Mutating a helical minibinder against a DUF6848 domain-containing protein

The surface covered by the binder was a mostly helical face of a DUF6848 domain-containing protein from Eubacteriales, where leucine, isoleucine and methionine side chains lay among serines, a tyrosine and a glutamate. The binder, 94 residues long, rested its second and third helices on this face. All structures and outcomes described here were computed, and none was measured.

Target sequence: MEDKSKEKSLKVEELKKKYGKLYEIKTEIEPRGEYETVAMLFYFKKPKTSSFNRYIRDMSKDSIRAMNNFVRDNIIEEQLEEIESQLEKYPALGLGVGEKLLSMLGLPKTTNFKLL

Starting binder sequence: SIELKMELIEYLNELLAKYNPVAAKAFDYQSNIILSLYQRVIDDGDDGDDGDDGDDRDEQLSIIMAMFTSLIKSMIKLLKQEIEKEKKKKKKHH

Predicted complex (target, then binder):
Amino acid sequence: MEDKSKEKSLKVEELKKKYGKLYEIKTEIEPRGEYETVAMLFYFKKPKTSSFNRYIRDMSKDSIRAMNNFVRDNIIEEQLEEIESQLEKYPALGLGVGEKLLSMLGLPKTTNFKLL
Amino acid sequence: SIELKMELIEYLNELLAKYNPVAAKAFDYQSNIILSLYQRVIDDGDDGDDGDDGDDRDEQLSIIMAMFTSLIKSMIKLLKQEIEKEKKKKKKHH
């Protein structure tokens, strides 16, 4: 029963002034229906090509960690500590949020990165 | 082989989708990224890069294989966690 703590949500208009365009990602973590659904709302900057290149480099080592790092790279500063704790609690959280972030980039045909 | 890794990825993803469809979608997206990179490496090798990148291509293919292997390991790890979570739900019920 955390309904009252959710009313301390961030003021989106102030965040838009600080970061410019924001990307809102809503996610729900459901442990198969017997427990409380955990709904989360996170705001992201548009990922830069350098962040995507880091993600590609990281994938050969640990694909879940690669996605979590991509998410950490791009979340607004105000939510970094919150998402860090949730990433530890819910291993699939970074995968879901990161997939949506990656889809914002698309798979760019004009990216001229070379695999190292 | 890459074909065997792709078959395994598809199988694991079908299993994982029963437990966590969000994760299954994310792993499918990751596999498509790796396939796209693989296709670029193959296409560059065939398009007459006249031998100046030979060592780079072998290294790129090695990295591609590591990406597939890492993806498979991550899928197995999460699938095990989801199966264990399901077992605990059944025991904890009574």
């Amino acid at each position: 029963m955390e309904d009252k703590s959710k009313e301390k949500s961030l003021k989106v208009e102030e965040l838009k002034k600080k970061y410019g365009k924001l990307y809102e990602i809503k996610t729900e973590i459901e442990p198969r229906g017997e427990y409380e659904t955990v709904a989360m709302l996170f705001y992201f900057k548009k990922p830069k090509t350098s962040s995507f290149n880091r993600y590609i480099r990281d994938m050969s080592k640990d694909s879940i960690r690669a996605m979590n790092n991509f998410v950490r790279d791009n979340i607004i500063e105000e939510q970094l500590e919150e998402i860090e704790s949730q990433l530890e609690k819910y291993p699939a959280l970074g995968l879901g949020v990161g997939e949506k972030l990656l889809s914002m980039l698309g798979l760019p045909k004009t990216t001229n990165f070379k695999l190292l | 082989s890459i074909e065997l890794k792709m078959e395994l990825i598809e199988y694991l993803n079908e299993l994982l989708a029963k437990y966590n469809p969000v994760a299954a979608k994310a792993f499918d997206y990751q596999s498509n990224i790796i396939l796209s990179l693989y296709q670029r490496v193959i296409d560059d090798g065939d398009d007459g890069d006249d031998g100046d990148d030979g060592d780079d291509r072998d290294e790129q293919l090695s990295i591609i294989m590591a990406m597939f292997t890492s993806l498979i390991k991550s899928m197995i790890k999460l699938l095990k966690q989801e199966i264990e979570k399901e077992k605990k739900k059944k025991k904890k019920h009574h």

At the start, binder Gln30 hydrogen-bonded to target Tyr55, binder Ser70 and Ser74 formed hydrogen bonds around target Ser63, and binder Ile34 and Met67 covered target Met59. Every mutation was in the binder, and each mutant was built from and compared with the incumbent, the best design up to that point.

The first mutant carried Ala23→Phe in helix 2, where alanine only grazed target Ala92 and Leu95. Predicted binding was improved, and this became the incumbent. The ring lay against target Pro91, Ala92 and Leu95, and binder Leu78 gained contact with target Ile64. Phenylalanine probably covered a nonpolar patch that a methyl group could hardly reach.

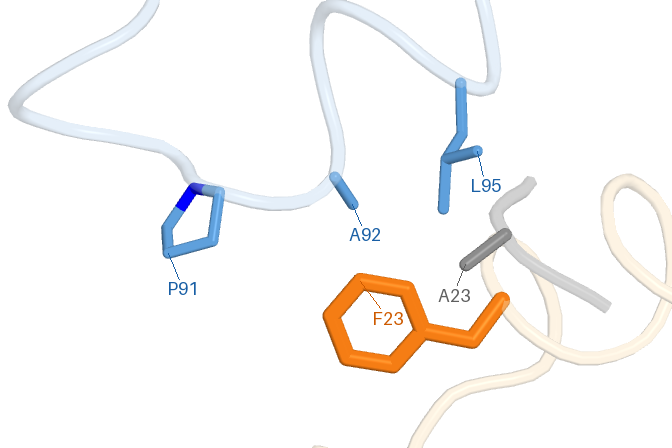
Ala23→Phe beside target Pro91, Ala92 and Leu95, with the old side chain gray, the new one orange and target residues blue. Dashes in these pictures mark polar contacts in a single prediction; only those that persist from model to model count as bonds in the text.

Ile63→Phe enlarged a helix 3 residue that just brushed target Ser60. The mutant was expected to be a weaker binder and was dropped. The ring reached target Ile56, Arg57 and Ser60, and binder Gln30 picked up target Met59, but binder Met67 lost target Ile56. The added bulk may have displaced better packing than it supplied.

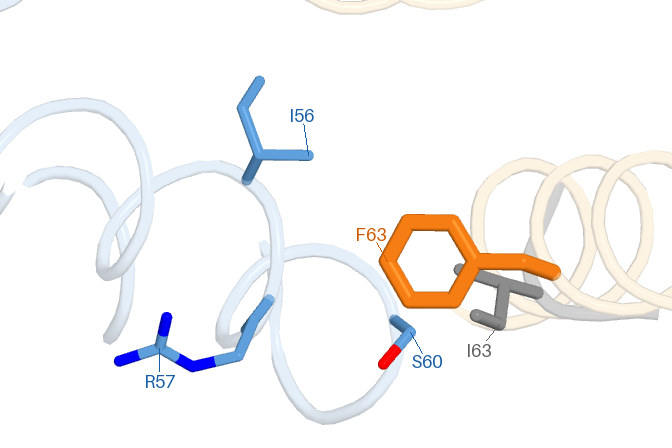
Ile63→Phe with target Ile56, Arg57 and Ser60.

Ala66→Pro altered another helix 3 residue in marginal contact with target Ser60. Predicted binding was reduced, so alanine stayed. Proline made the same faint contact, leaving the loss unexplained by the interface, though its rigid ring and missing amide hydrogen may have strained the helix.

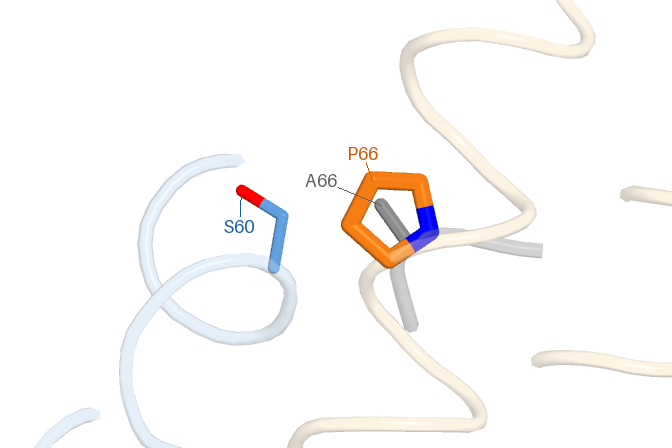
Ala66→Pro next to target Ser60.

Ile63→Phe, Ala66→Ser and Gln81→Met were combined in helix 3. Ile63 and Ala66 skimmed target Ser60, while Gln81 had no lasting target contact. The combination reduced predicted binding and was set aside. Phe63 again met target Ile56, Arg57 and Ser60, and the other two added no contacts. Since Phe63 had been unfavorable alone, it was a plausible contributor.

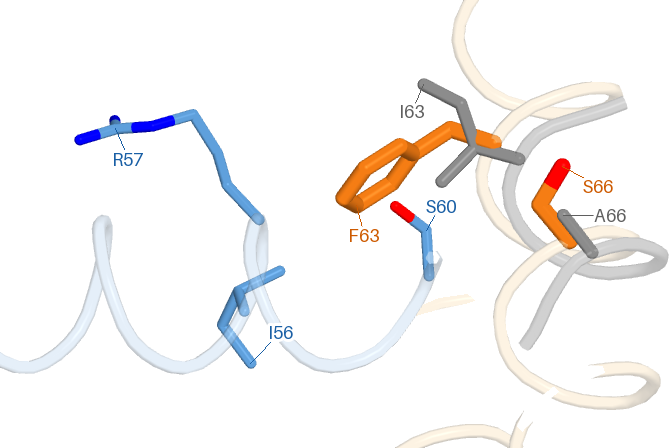
Ile63→Phe and Ala66→Ser with target Ile56, Arg57 and Ser60.

The next mutant joined Ala26→Ser in helix 2 with Gln60→Lys and Phe68→Leu in helix 3. Ala26 sat against target Leu95, Gln60 touched target Phe113, and Phe68 made no consistent target contact. This design was expected to be a stronger binder, and all three mutations entered the incumbent. Ser26 kept its packing and added a hydrogen bond to the backbone of target Leu95, Lys60 stayed on target Phe113, and Leu68 remained off the interface. Binder Gln30 lost its bond to the backbone of target Ser63. The new hydroxyl may have helped by satisfying a backbone polar group, but its effect was not isolated.

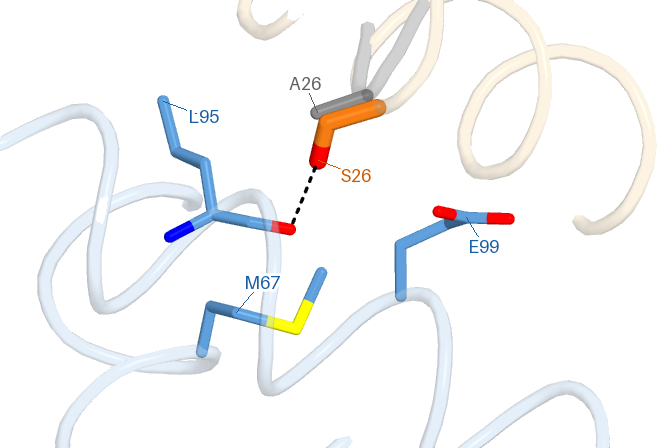
Ala26→Ser among target Met67, Leu95 and Glu99.

Leu78→Phe replaced a helix 3 leucine nestled against target Ile64 and Pro91. Predicted binding was greatly reduced, and the incumbent stood. The binder could no longer be placed reliably, so there were no new contacts to read. A flat, rigid ring may not have fitted where the branched leucine did.

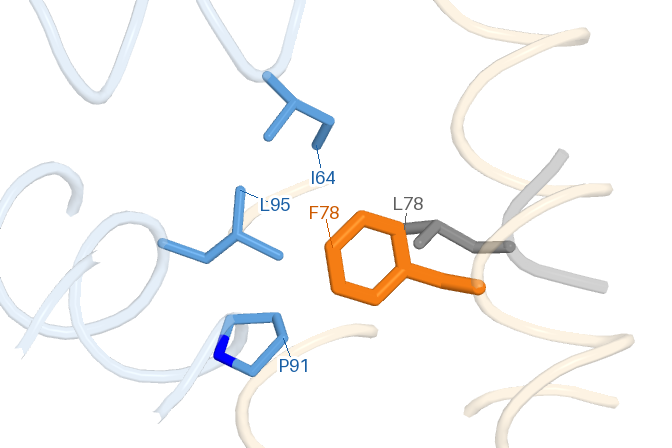
Leu78→Phe with target Ile64, Pro91 and Leu95.

Ile33→Val in helix 2 came with Ala66→Ile and Ser74→Gly in helix 3. Ile33 touched target Leu107, Ala66 grazed target Ser60, and Ser74 hydrogen-bonded to target Ser63 while contacting Ile64. Expected to be a much weaker binder, the mutant was discarded. Its position on the target was uncertain. Glycine removes the bonding hydroxyl and tends to loosen helices, although either accompanying mutation could also have mattered.

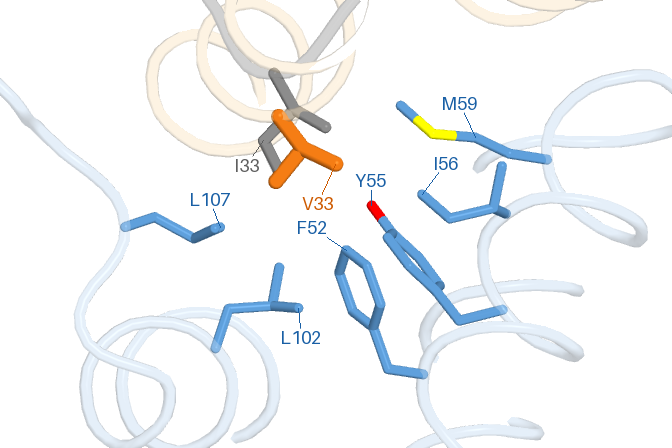
Ile33→Val with target Phe52, Tyr55, Ile56, Met59, Leu102 and Leu107.

Val22→Ala in helix 2 was tried with Lys60→Gln and Ser62→Asp in helix 3. Val22 rested on target Ala92 and Lys60 on target Phe113, whereas Ser62 had no regular partner. Predicted binding was sharply reduced, and none was kept. No dependable complex emerged. Earlier designs had tolerated Gln60, so suspicion fell more on the trimmed valine or the new negative charge.

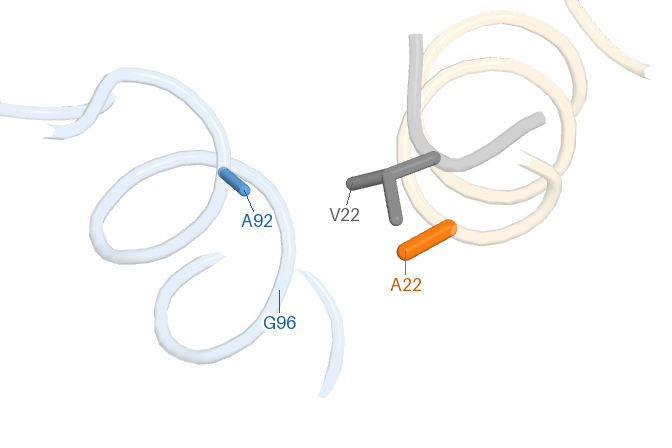
Val22→Ala near target Ala92 and Gly96.

Leu78→Glu put an acidic side chain where leucine met target Ile64 and Pro91. The prediction was for a far weaker binder, and leucine was retained. Glutamate scarcely reached target Ile64, the binder shifted, and its Lys25 left target Glu99. A carboxylate is costly to remove from water, and these nonpolar neighbors probably offered little compensation.

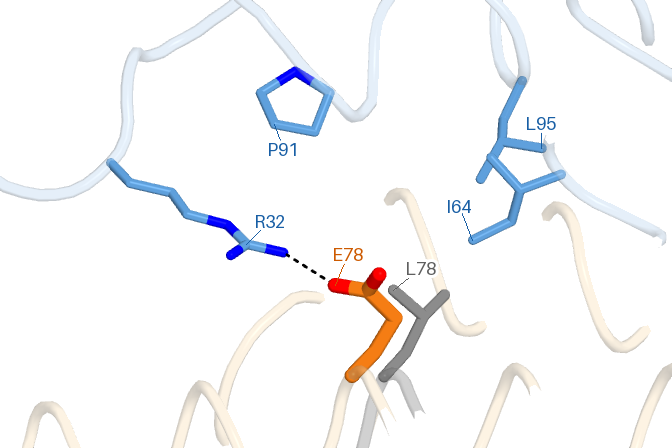
Leu78→Glu with target Arg32, Ile64, Pro91 and Leu95.

Ser26→Tyr exchanged the helix 2 serine that bonded to the backbone of target Leu95. This reduced predicted binding severely, and the incumbent was unchanged. The mutant had no trustworthy binding arrangement. Alanine and serine had both fitted, suggesting room for only a small side chain.

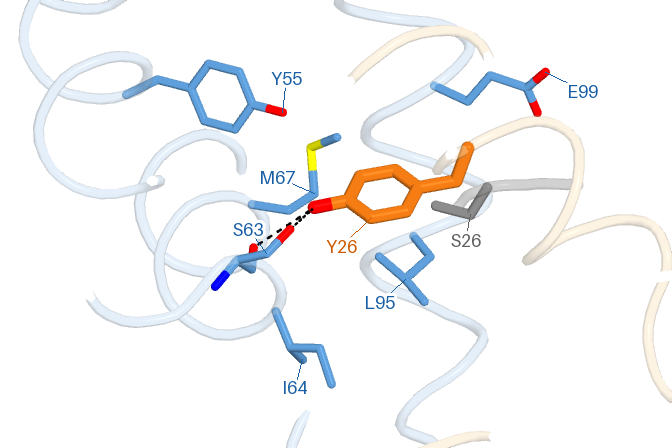
Ser26→Tyr among target Tyr55, Ser63, Ile64, Met67, Leu95 and Glu99.

Leu78→Trp returned to the leucine lying against target Ile64 and Pro91. The mutant was expected to bind far more weakly and was not pursued. It could not be positioned with confidence. Taken with phenylalanine and glutamate, this suggested a site selective for shape as well as nonpolar character.

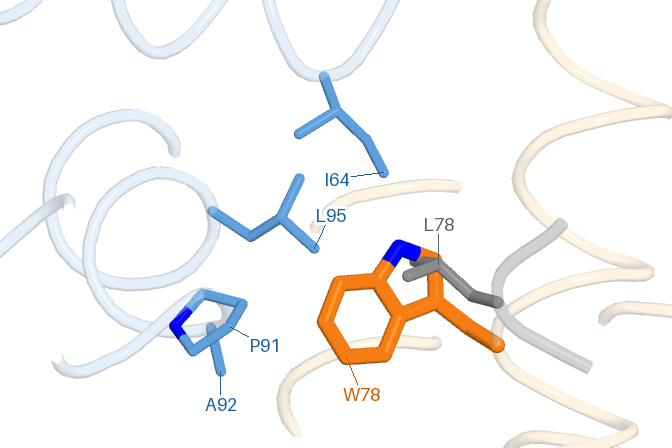
Leu78→Trp beside target Ile64, Pro91, Ala92 and Leu95.

Tyr29→Met, Lys60→Met and Leu78→Gln were made together. In helix 2, Tyr29 spanned target Glu99, Leu102 and Ser103. In helix 3, Lys60 touched target Phe113 and Leu78 touched target Ile64 and Pro91. Predicted binding was much reduced, and all three were dropped. No reliable interface remained to inspect. A polar amide at the sensitive position 78 was a likely liability, but loss of the broad tyrosine ring could have contributed.

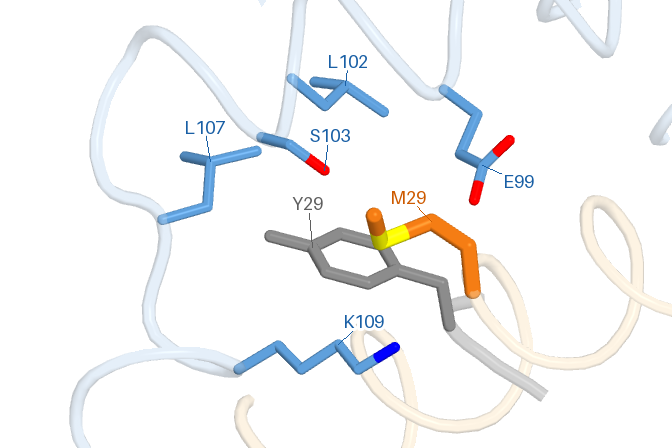
Tyr29→Met with target Glu99, Leu102, Ser103, Leu107 and Lys109.

Arg40→Ile changed a helix 2 arginine that lay along target Lys109 and hydrogen-bonded to its backbone. Predicted binding was improved, making this the incumbent. Isoleucine settled against target Pro108, Lys109, Thr110 and Phe113. Binder Ile33 and Ser36 also gained contact with target Pro108, and binder Ile33 with target Leu102. A compact nonpolar side chain apparently let the helix fit more closely along the target loop, outweighing the lost hydrogen bond.

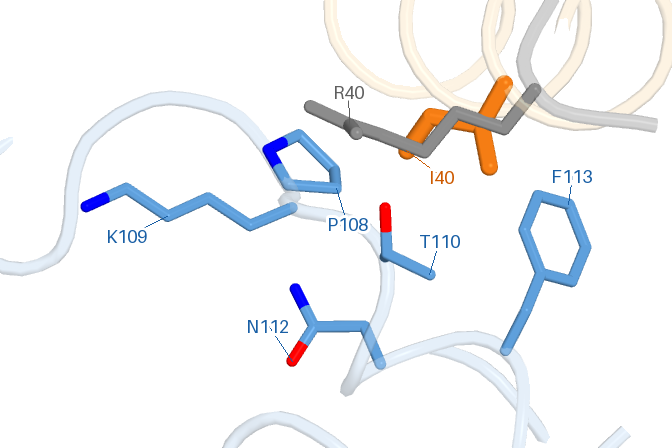
Arg40→Ile with target Pro108, Lys109, Thr110, Asn112 and Phe113.

Leu78→Phe was repeated on this incumbent, whose leucine still contacted target Ile64 and Pro91. Once more a much weaker binder was predicted, and leucine stayed. The placement was again unreliable, so the packing around binder Ile40 did not appear to offset the ring's presumed poor fit.

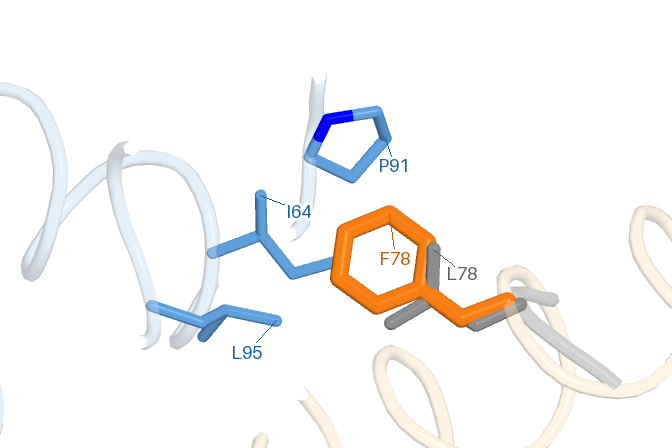
Leu78→Phe laid onto the earlier design's pose, with target Ile64, Pro91 and Leu95.

Tyr19→Asn, Ser36→Ala and Ser70→Asn fell in helices 1, 2 and 3, respectively. Tyr19 had no persistent target contact, Ser36 touched target Pro108, and Ser70 lay against target Ser60 while bonding to the backbone of target Met59, Asp62 and Ser63. Predicted binding was heavily reduced, and the incumbent held. The complex was too uncertain to interpret. Asparagine may have been too long for serine's close backbone bonds, though it was never tested alone.

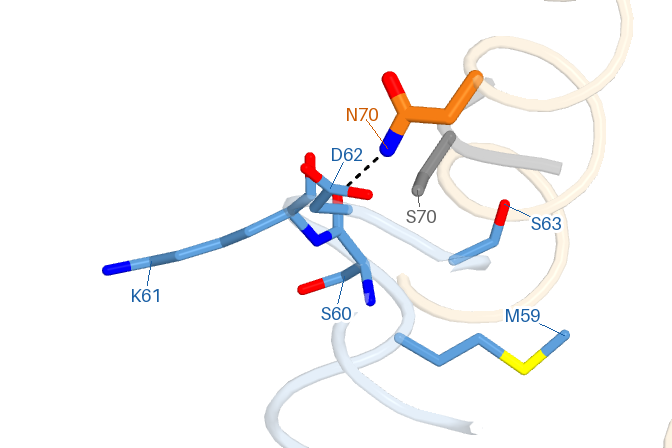
Ser70→Asn beside target Met59, Ser60, Lys61, Asp62 and Ser63.

Phe23→Ala, Ser26→Ala and Ile40→Arg restored starting residues in helix 2. Phe23 covered target Pro91, Ala92 and Leu95, Ser26 bonded to target Leu95, and Ile40 contacted target Pro108 through Thr110 and Phe113. The mutant was expected to be a far weaker binder and was rejected. Ala23 made only glancing contact, Ala26 lacked the hydrogen bond, and Arg40 found no stable partner. Binder Val22, Tyr29 and Ile33 also lost contacts, which gains at binder Phe27, Gln30 and Ser70 apparently did not offset. This supported the joint value of the three replaced residues.

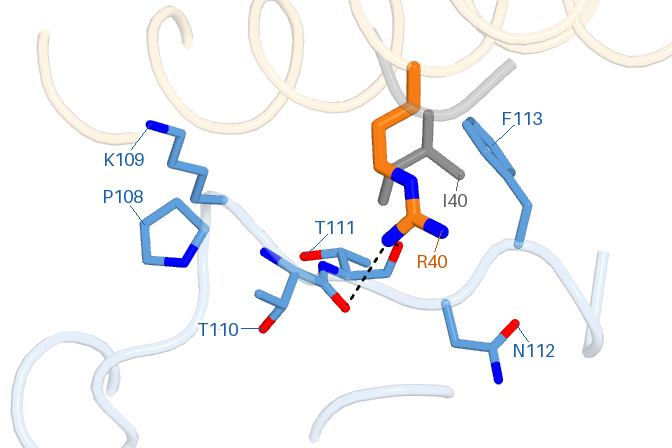
Ile40→Arg with target Pro108, Lys109, Thr110, Thr111, Asn112 and Phe113.

The best design overall carried Ala23→Phe, Ala26→Ser, Arg40→Ile, Gln60→Lys and Phe68→Leu. Its predicted binding was greatly improved over the start, and its interface was modelled with confidence.

Final binder sequence: SIELKMELIEYLNELLAKYNPVFAKSFDYQSNIILSLYQIVIDDGDDGDDGDDGDDRDEKLSIIMAMLTSLIKSMIKLLKQEIEKEKKKKKKHH

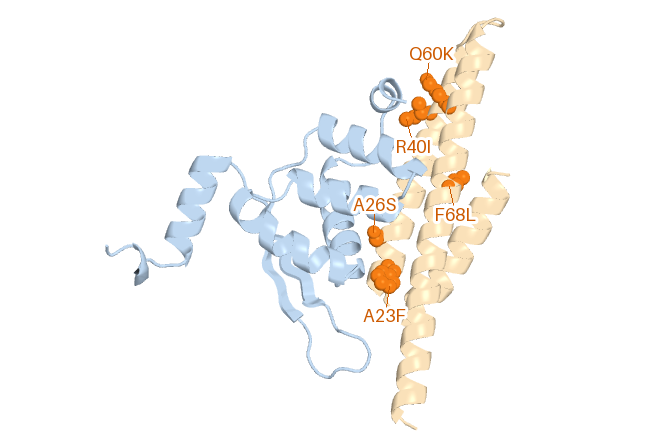
The final complex, with the target pale blue, the binder pale orange and side chains that differ from the start as orange spheres.

For this target, the predictions favored well-fitted nonpolar side chains: phenylalanine at binder position 23 over target Pro91, Ala92 and Leu95, isoleucine at 40 against target Pro108 and Phe113, and leucine at 78 against target Ile64 and Pro91. They also favored designs with small hydrogen-bonding serines at binder positions 26, 70 and 74, although that evidence came largely from combined mutations. Binder Val22, Tyr29, Ile33, Ile34, Leu37 and Met67 supplied further packing, and binder Gln30 bonded to target Tyr55, but none was tested individually. The changes the predictions advised against in the binder were an aromatic or acidic residue at 78, a bulky ring at 26 or 63, and proline at 66.